Nanobody variants against an Mth938-like domain-containing protein

The surface this nanobody covers is a mostly helical patch on a bacterial Mth938-like domain-containing protein. Hydrophobic side chains lie there among acidic and basic ones, with loops at the edge.

The target sequence is: MIEGFRFGTMKILGRSYSSDLKILGGEVLAGWWRREGHWVHLEDLDDIVRFGPDVVVIGKGDPGRMQVDPRLRAFLAEAGIALLEEPTPRAVETFNRLLREGKKVAGAFHLTC

The starting nanobody sequence is: EVQLLESGGGLVQPGGSLRLSCAASGFNIDDYLMSWVRQAPGKGPEWVSGILASKGSTYYARSVKGRFTISRDNSKNTLYLQMNSLRAEDTAVYYCARFDLNADDDSDRSGFDYRGQGTLVTVSS

Modelled complex:
């Protein structure tokens, strides 16, 4: 699914993206904007939670300064949605692996620092 | 003092419908992520549906999506769950619960806050 990543740029299915983005249901949602740029709150993942994945992979940027709201983490656990948060270079590898394993996976990726 | 009072459960045949209510007092349901959680006999709790009214968002577990509808009435401070196309596996005690997304607490150890006795839904032919 994700063909490559380097700081500020991700290639997905032949197209290059230079904004933060989400991936769910085989669709790339570019231009992912957050009210707090280095935080992920429930409102930032509303579409992903409605999608109902088995796993959400959060790419925290490179080197990985973005943080997940502890209350969002707690909600996802209670709702039965697994959460994996990693620096974006590793998160790309994890996302692709989970897809190959047949998991219903969604991703949300911060591309810069 | 926070109170949650569930009602509307009962015995229904497969394919039938029920509407659950949760009357809340001591807080405003619009300030919280309000949810329905069910517990079938001999099983752990299972989150069913949630509503974050301040953002206009509703959420559903995959097992109920398309069959159940969560809603609320702010003037009555009451949460609802409309359950259609009921199946035997929907048999459970249903609880309403609140979740404070804006808590100042740095710990995430407190999950859903359950206060009521729940309401029993039995789906049986």
């Amino acid at each position: 699914m994700i063909e490559g990543f380097r700081f500020g740029t991700m290639k997905i299915l032949g197209r290059s993206y230079s904004s933060d983005l989400k991936i769910l249901g085989g669709e790339v949602l570019a231009g992912w904007w957050r009210r707090e740029g280095h935080w992920v709150h429930l409102e930032d993942l509303d579409d992903i939670v409605r999608f109902g994945p088995d796993v959400v992979v959060i790419g925290k940027g490179d080197p990985g300064r973005m943080q997940v709201d502890p209350r969002l983490r707690a909600f996802l656990a209670e709702a039965g949605i697994a959460l994996l948060e990693e620096p974006t270079p590793r998160a790309v590898e994890t996302f692709n692996r989970l897809l190959r394993e047949g998991k219903k996976v969604a991703g949300a990726f911060h591309l810069t620092c | 003092e926070v109170q949650l009072l569930e009602s509307g459960g009962g015995l229904v045949q497969p394919g039938g419908s029920l509407r659950l209510s949760c009357a809340a007092s001591g807080f405003n349901i619009d300030d919280y992520l309000m949810s329905w959680v069910r517990q079938a006999p001999g099983k752990g709790p299972e989150w069913v549906s949630g509503i974050l009214a301040s953002k206009g968002s509703t959420y559903y577990a995959r097992s109920v999506k398309g069959r159940f509808t969560i809603s609320r009435d702010n003037s009555k401070n009451t949460l609802y769950l409309q359950m259609n196309s009921l199946r035997a596996e929907d048999t459970a005690v249903y609880y309403c619960a609140r979740f404070d997304l804006n808590a100042d607490d740095d710990s995430d150890r407190s999950g859903f806050d359950y206060r009521g006795q729940g309401t029993l839904v039995t789906v049986s032919s």

All structures and binding effects described here are computed predictions, and none has been measured. Residues are numbered sequentially along each chain, without an antibody numbering scheme.

One stretch of the patch includes target L42, E43, D46, V49 and R50 and mainly faces the nanobody's CDR2 loop. Another includes target R71, A74, F75, E78 and A79 and meets CDR3, CDR1 and the framework. Every substitution is in the nanobody, and each mutant is compared with the parent sequence, meaning the best design up to that point.

What is the net effect on binding when the starting sequence receives T58D? A predicted net gain, so this mutant becomes the parent sequence. Threonine at this CDR2 position only grazes target R50, and aspartate does the same. A negative charge near that arginine may help, but the one new contact brings binder K55 close to the similarly charged target R35, so the contacts do not explain the gain.

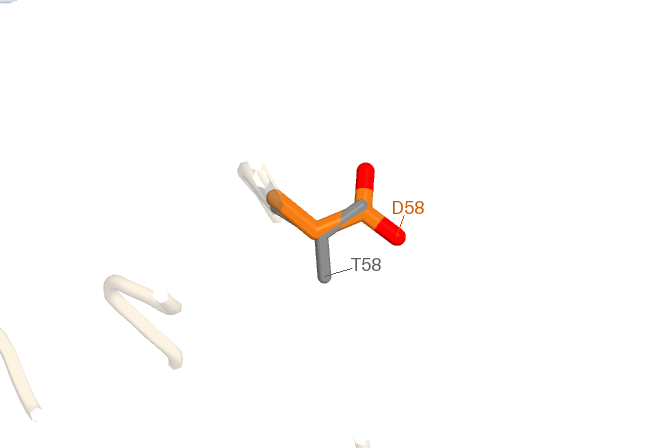
Close-up of T58D, with the old side chain in gray and the new one in orange; target residues, blue in these close-ups, are too distant to be drawn here. These views use one predicted model apiece and draw its polar contacts as dashes; the text counts only contacts that most of the models share.

Does the mutant with L52N and D58T improve binding to the target? No, it is predicted to be a large regression. In the parent sequence these CDR2 residues lightly touch target L42 and R50, respectively, whereas the mutant cannot be placed on the target with confidence. It undoes the previous gain and puts a polar amide beside a hydrophobic target residue, and either could contribute.

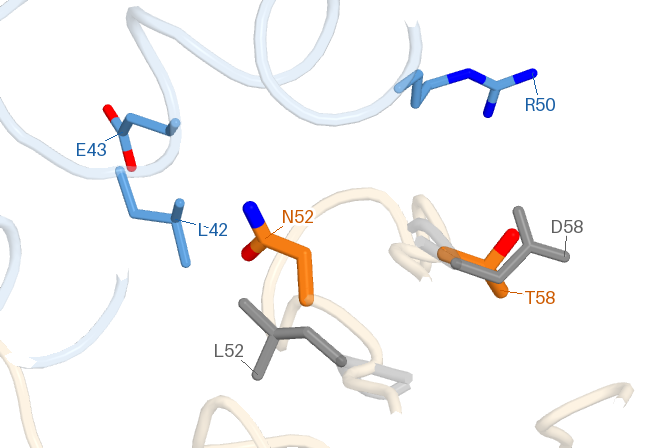
L52N and D58T, shown with target L42, E43 and R50.

Can we say that F112S raises binding? We cannot, because it lowers predicted binding sharply. Binder F112 in CDR3 rests against target F75 and E78, and with serine there no reliable binding arrangement emerges. A small polar side chain probably cannot replace the broad contact surface of the ring.

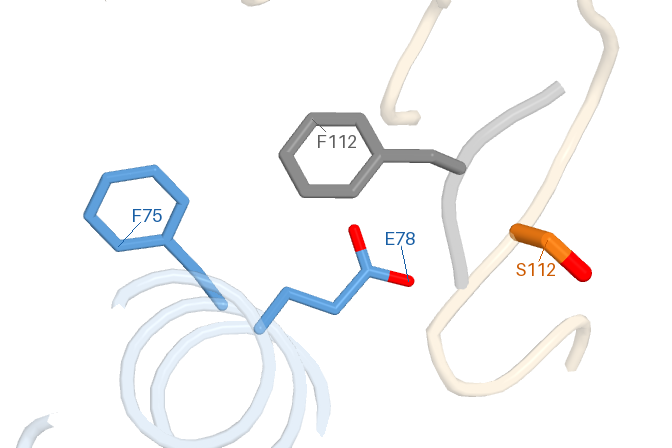
F112S, shown with target F75 and E78.

S110N, G111S and F112I: keep or toss, as far as binding goes? Toss, as modelled binding worsens greatly. In CDR3, S110 skims target R71, G111 skims target R71 and E78, and F112 supplies the ring against target F75. The mutant has no dependable fit. Isoleucine may be a poor stand-in for a flat ring despite being hydrophobic, though its two enlarged neighbors could share the blame.

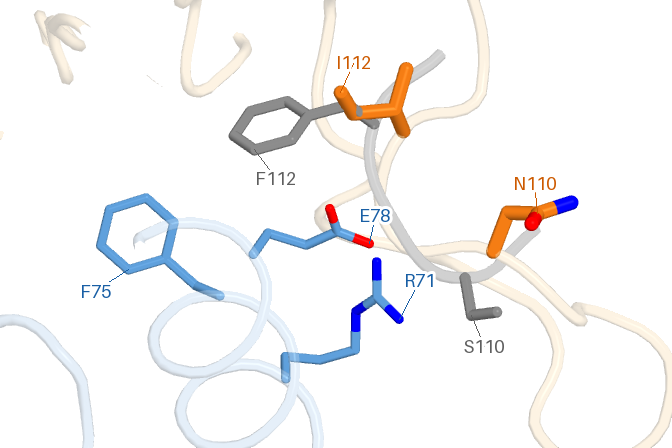
S110N and F112I overlaid on the parent's pose, with target R71, F75 and E78.

How does the combination of S57T, F99L and D100G look for binding? Poor, with a steep predicted decline. Binder S57 in CDR2 hydrogen-bonds to target D46. In CDR3, F99 lies against target R71, A74 and F75, while the backbone of binder D100 bonds to target R71. The mutant's position on the target is uncertain, and the added branch, the lost ring and the more flexible backbone are all plausible causes.

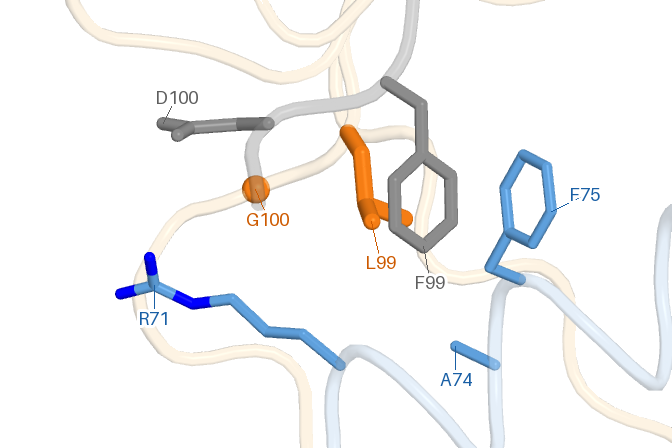
F99L and D100G, shown with target R71, A74 and F75.

What is the net effect of altering the parent sequence with S57W, S110E and G111R? A large net loss in computed binding. Three small residues become much bigger, and no convincing complex results. Tryptophan may crowd the spot where serine bonds to target D46, but its effect cannot be separated from that of the new CDR3 charges near target R71 and E78.

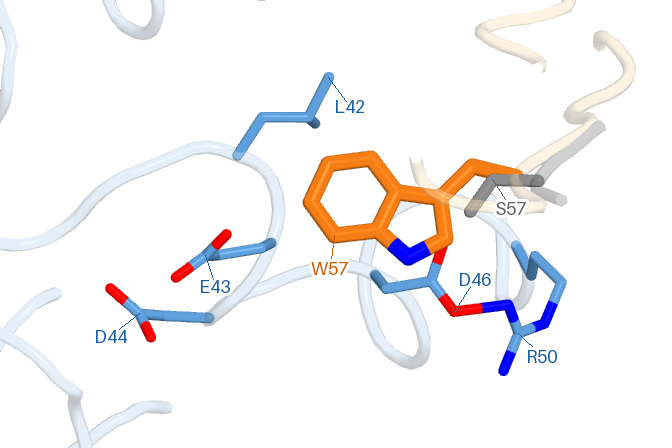
S57W overlaid on the parent's pose, with target L42, E43, D44, D46 and R50.

Is the mutant carrying D58T and S110D an improvement? No, predicted binding falls a long way. Binder D58 and S110 make only glancing contact with target R50 and R71, respectively, yet the mutant has no well-defined placement. Giving up the favored aspartate at position 58 probably costs something, but such faint contacts do not account for the size of the drop.

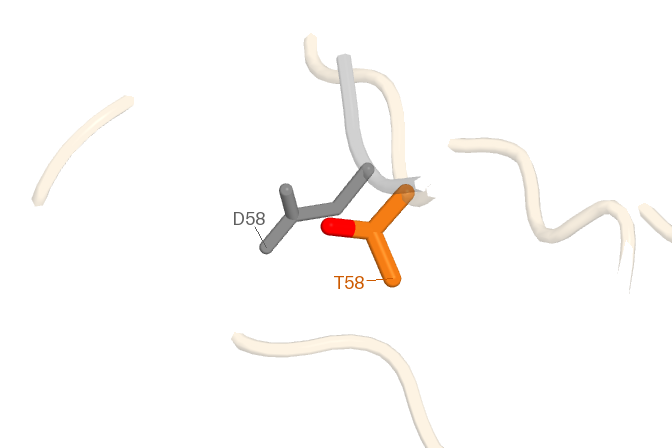
Close-up of D58T, with no target residue near enough to be drawn.

Do K55I, D108G and G111A together raise binding? They do in the prediction, and all three pass into the parent sequence. Binder K55 in CDR2 forms a salt bridge with target E43 but also sits near the positive target R35. Isoleucine trades both interactions for packing against target E43 and D46. In CDR3, alanine at 111 settles against target E78, which glycine only brushes, while position 108 has no lasting target contact before or after. Less repulsion and more packing may explain the gain, though no single substitution can be credited.

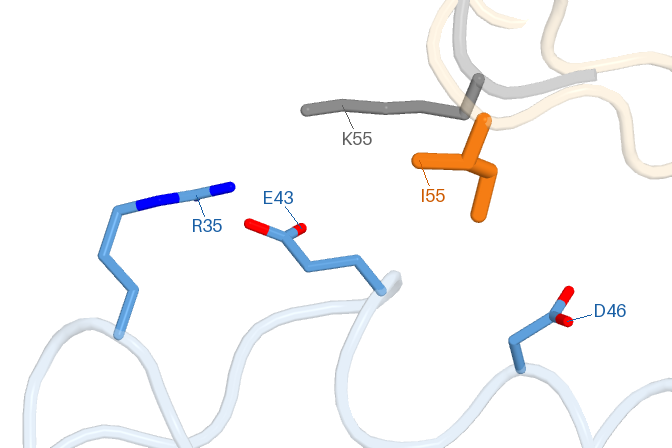
K55I, shown with target R35, E43 and D46.

Y59K with F112Y: keep or toss? Toss, since binding is expected to be far weaker. Binder Y59 in CDR2 hydrogen-bonds to target D46 and lies across target V49 and R50, while binder F112 meets target F75 and E78. The mutant yields no trustworthy arrangement. Lysine could in principle pair with the aspartate, but it lacks tyrosine's flat surface, and the added hydroxyl at 112 may bring a cost of its own.

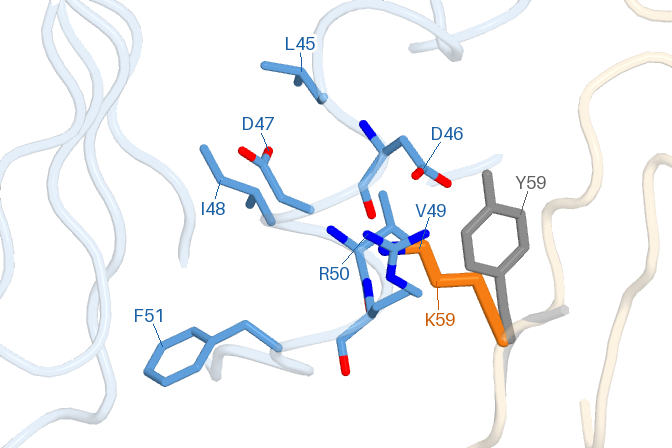
Y59K overlaid on the parent's pose, with target residues including D46, V49, R50 and F51.

How do I55L and A111G look for binding? Promising: predicted binding improves, and this mutant becomes the parent sequence. Leucine at 55 keeps the packing against target E43 and D46 and also reaches target L42. Restoring glycine at 111 leaves only a light touch on target E78, and framework K65 of the binder gains a hydrogen bond to the backbone of target F51. Leucine branches farther from the backbone than isoleucine, which may suit this site, although the two substitutions are not tested separately.

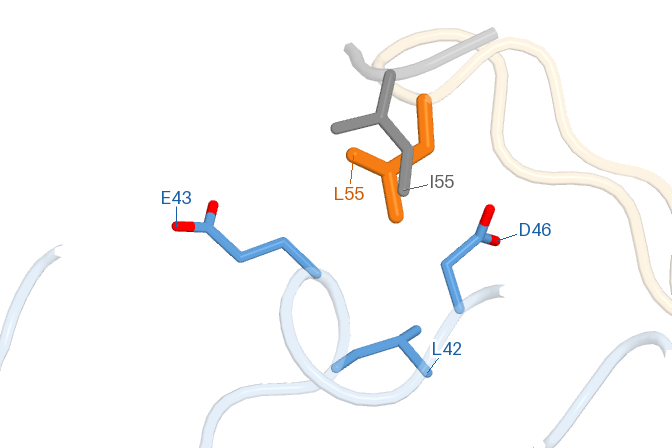
I55L, shown with target L42, E43 and D46.

What is the net effect on binding of L55A with A103S? A heavy predicted loss. Binder L55 covers target L42, E43 and D46, whereas A103 in CDR3 scarcely reaches target R71. The mutant cannot be positioned reliably. Shortening the leucine removes more contact and seems the likelier cause, but this pair alone cannot establish that.

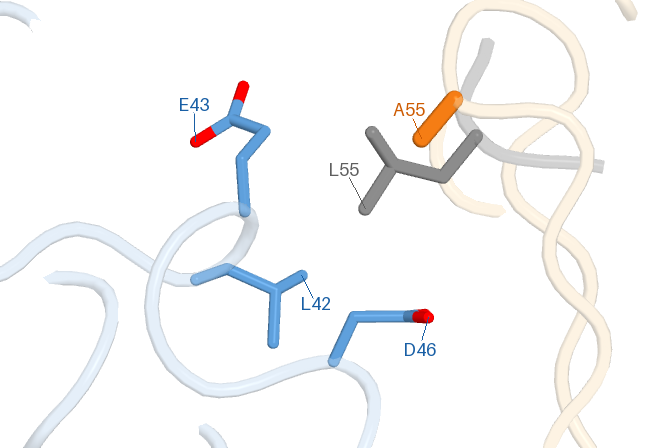
L55A, shown with target L42, E43 and D46.

Does the mutant with L55K and G111R represent an improvement? No, it is a major regression in modelled binding. Lysine at 55 still lies against target E43, but loses leucine's packing with target L42 and D46 and brings a positive charge back near target R35. Arginine at 111 barely meets target E78 and forms no salt bridge. Elsewhere, binder Y59 gains packing against target D46, and binder K65 loses its bond to target F51. The contact changes point toward position 55 without clearing the arginine.

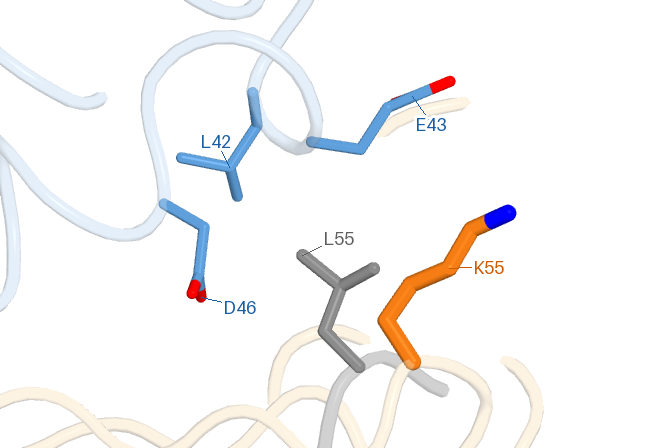
L55K, shown with target L42, E43 and D46.

Would you say that L52K with F99I raises binding? It does not; predicted binding is much lower. In the current parent sequence, L52 sits snugly against target L42, and F99 spans target R71, A74 and F75. No clear binding mode emerges for the mutant. A charge at a hydrophobic contact and the loss of an aromatic ring could weaken both halves of the interface at once.

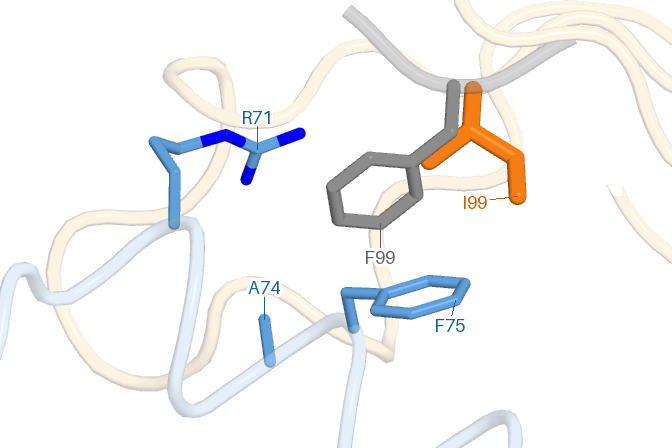
F99I overlaid on the parent's pose, with target R71, A74 and F75.

Y59F: keep or toss, binding-wise? Toss, because computed binding becomes far worse. Phenylalanine keeps a ring against target V49 and R50 and also presses on target D46, but it cannot make tyrosine's hydrogen bond to that aspartate. The bond from binder K65 to the backbone of target F51 disappears too. Since only a hydroxyl is removed, its bond to the carboxylate appears to matter in a way that packing cannot replace.

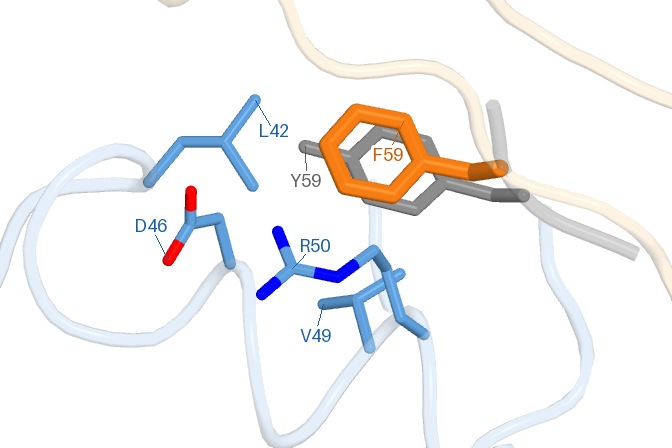
Y59F, shown with target L42, D46, V49 and R50.

How does L52I with S57Y look for binding? Poor, as predicted binding deteriorates severely. These CDR2 substitutions reshape the side chain against target L42 and replace the serine that bonds to target D46, leaving the complex poorly defined. Tyrosine carries its hydroxyl much farther out than serine and may not fit, though the isoleucine could also be at fault.

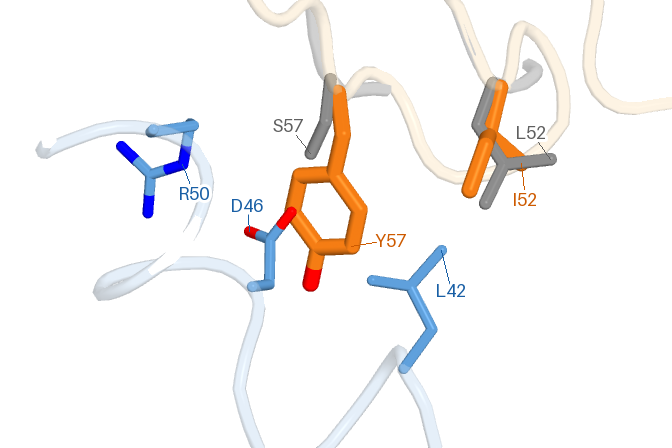
S57Y and L52I overlaid on the parent's pose, with target L42, D46 and R50.

What is the net effect when the parent sequence takes on A103G, R109S and F112Y? A net loss in predicted binding. Within CDR3, position 103 keeps its faint contact with target R71 while position 109 loses its own. Tyrosine at 112 stays against target E78 but no longer packs with target F75, and binder K65 loses its bond to target F51. The lost contact between rings is a plausible cause, though three substitutions leave room for others.

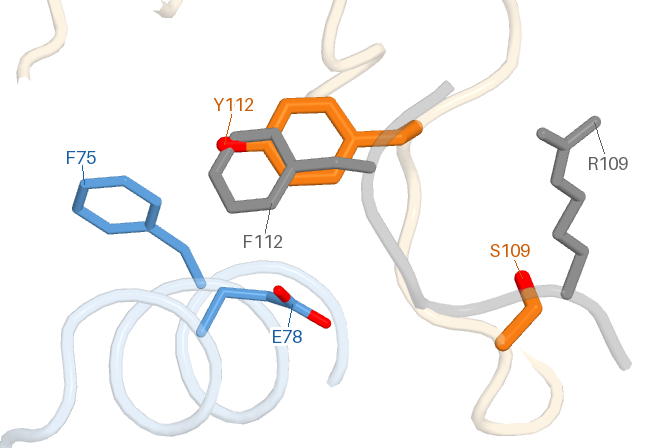
F112Y and R109S, shown with target F75 and E78.

Is L55A on its own an improvement? No, the prediction is a large step backward. A methyl group replaces the leucine that covers target L42, E43 and D46, and the nanobody no longer has a dependable placement. The earlier loss with L55A and A103S therefore does not require the serine. Being uncharged seems insufficient at position 55, which probably needs bulk and reach as well.

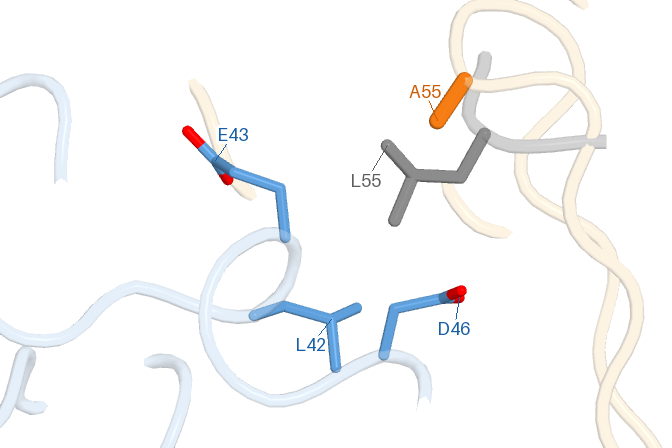
L55A, shown beside target L42, E43 and D46.

Does L33F raise binding? It does not; it is predicted to lower it greatly. Binder L33 in CDR1 rests against target F75, and with phenylalanine there no credible complex emerges. Binder W47, F99 and F112 also gather around that target ring, so there may be no room for a larger, stiffer side chain.

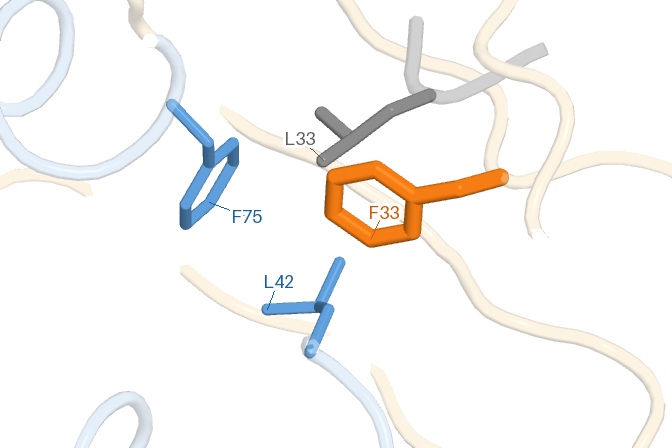
L33F, shown with target L42 and F75.

The best design overall is the parent sequence produced by I55L and A111G, which differs from the start by K55L, T58D and D108G. It is predicted to bind far better than the starting nanobody, and its interface is modelled with confidence.

Its sequence is: EVQLLESGGGLVQPGGSLRLSCAASGFNIDDYLMSWVRQAPGKGPEWVSGILASLGSDYYARSVKGRFTISRDNSKNTLYLQMNSLRAEDTAVYYCARFDLNADDDSGRSGFDYRGQGTLVTVSS

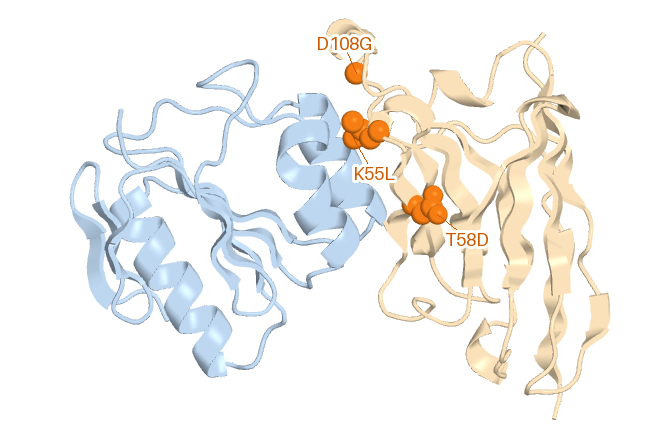
The whole final complex, with the target in pale blue, the binder in pale orange and the side chains that differ from the start as orange spheres.

Around target F75, the predictions favor a closely fitted hydrophobic cluster of binder L33, W47, F99 and F112. Single substitutions support leucine over phenylalanine at 33 and phenylalanine over serine at 112. The case for F99 rests on combined substitutions, and W47 is untested. Nearby, the backbone of binder D100 bonds to target R71.

Around target L42, E43 and D46, they favor leucine at binder position 55, with binder L52 and L101 also covering target L42. Binder S57 and Y59 supply hydrogen bonds to target D46, and the evidence is clearest for the tyrosine hydroxyl. Aspartate is preferred to threonine at binder position 58, for reasons the contacts leave open. At the edge, binder R62 forms a salt bridge with target D54, and binder K65 bonds to the backbone of target R50 and F51, though neither is varied.

The predictions argue against alanine at binder position 55, extra bulk at 33, and removing the hydroxyl at 59 or the ring at 112. Less directly, they also discourage lysine at 55, polar residues at 52 and large ones at 57. Overall they favor hydrophobic side chains of closely matched size over target L42 and F75, with hydrogen-bond donors kept in place for target D46.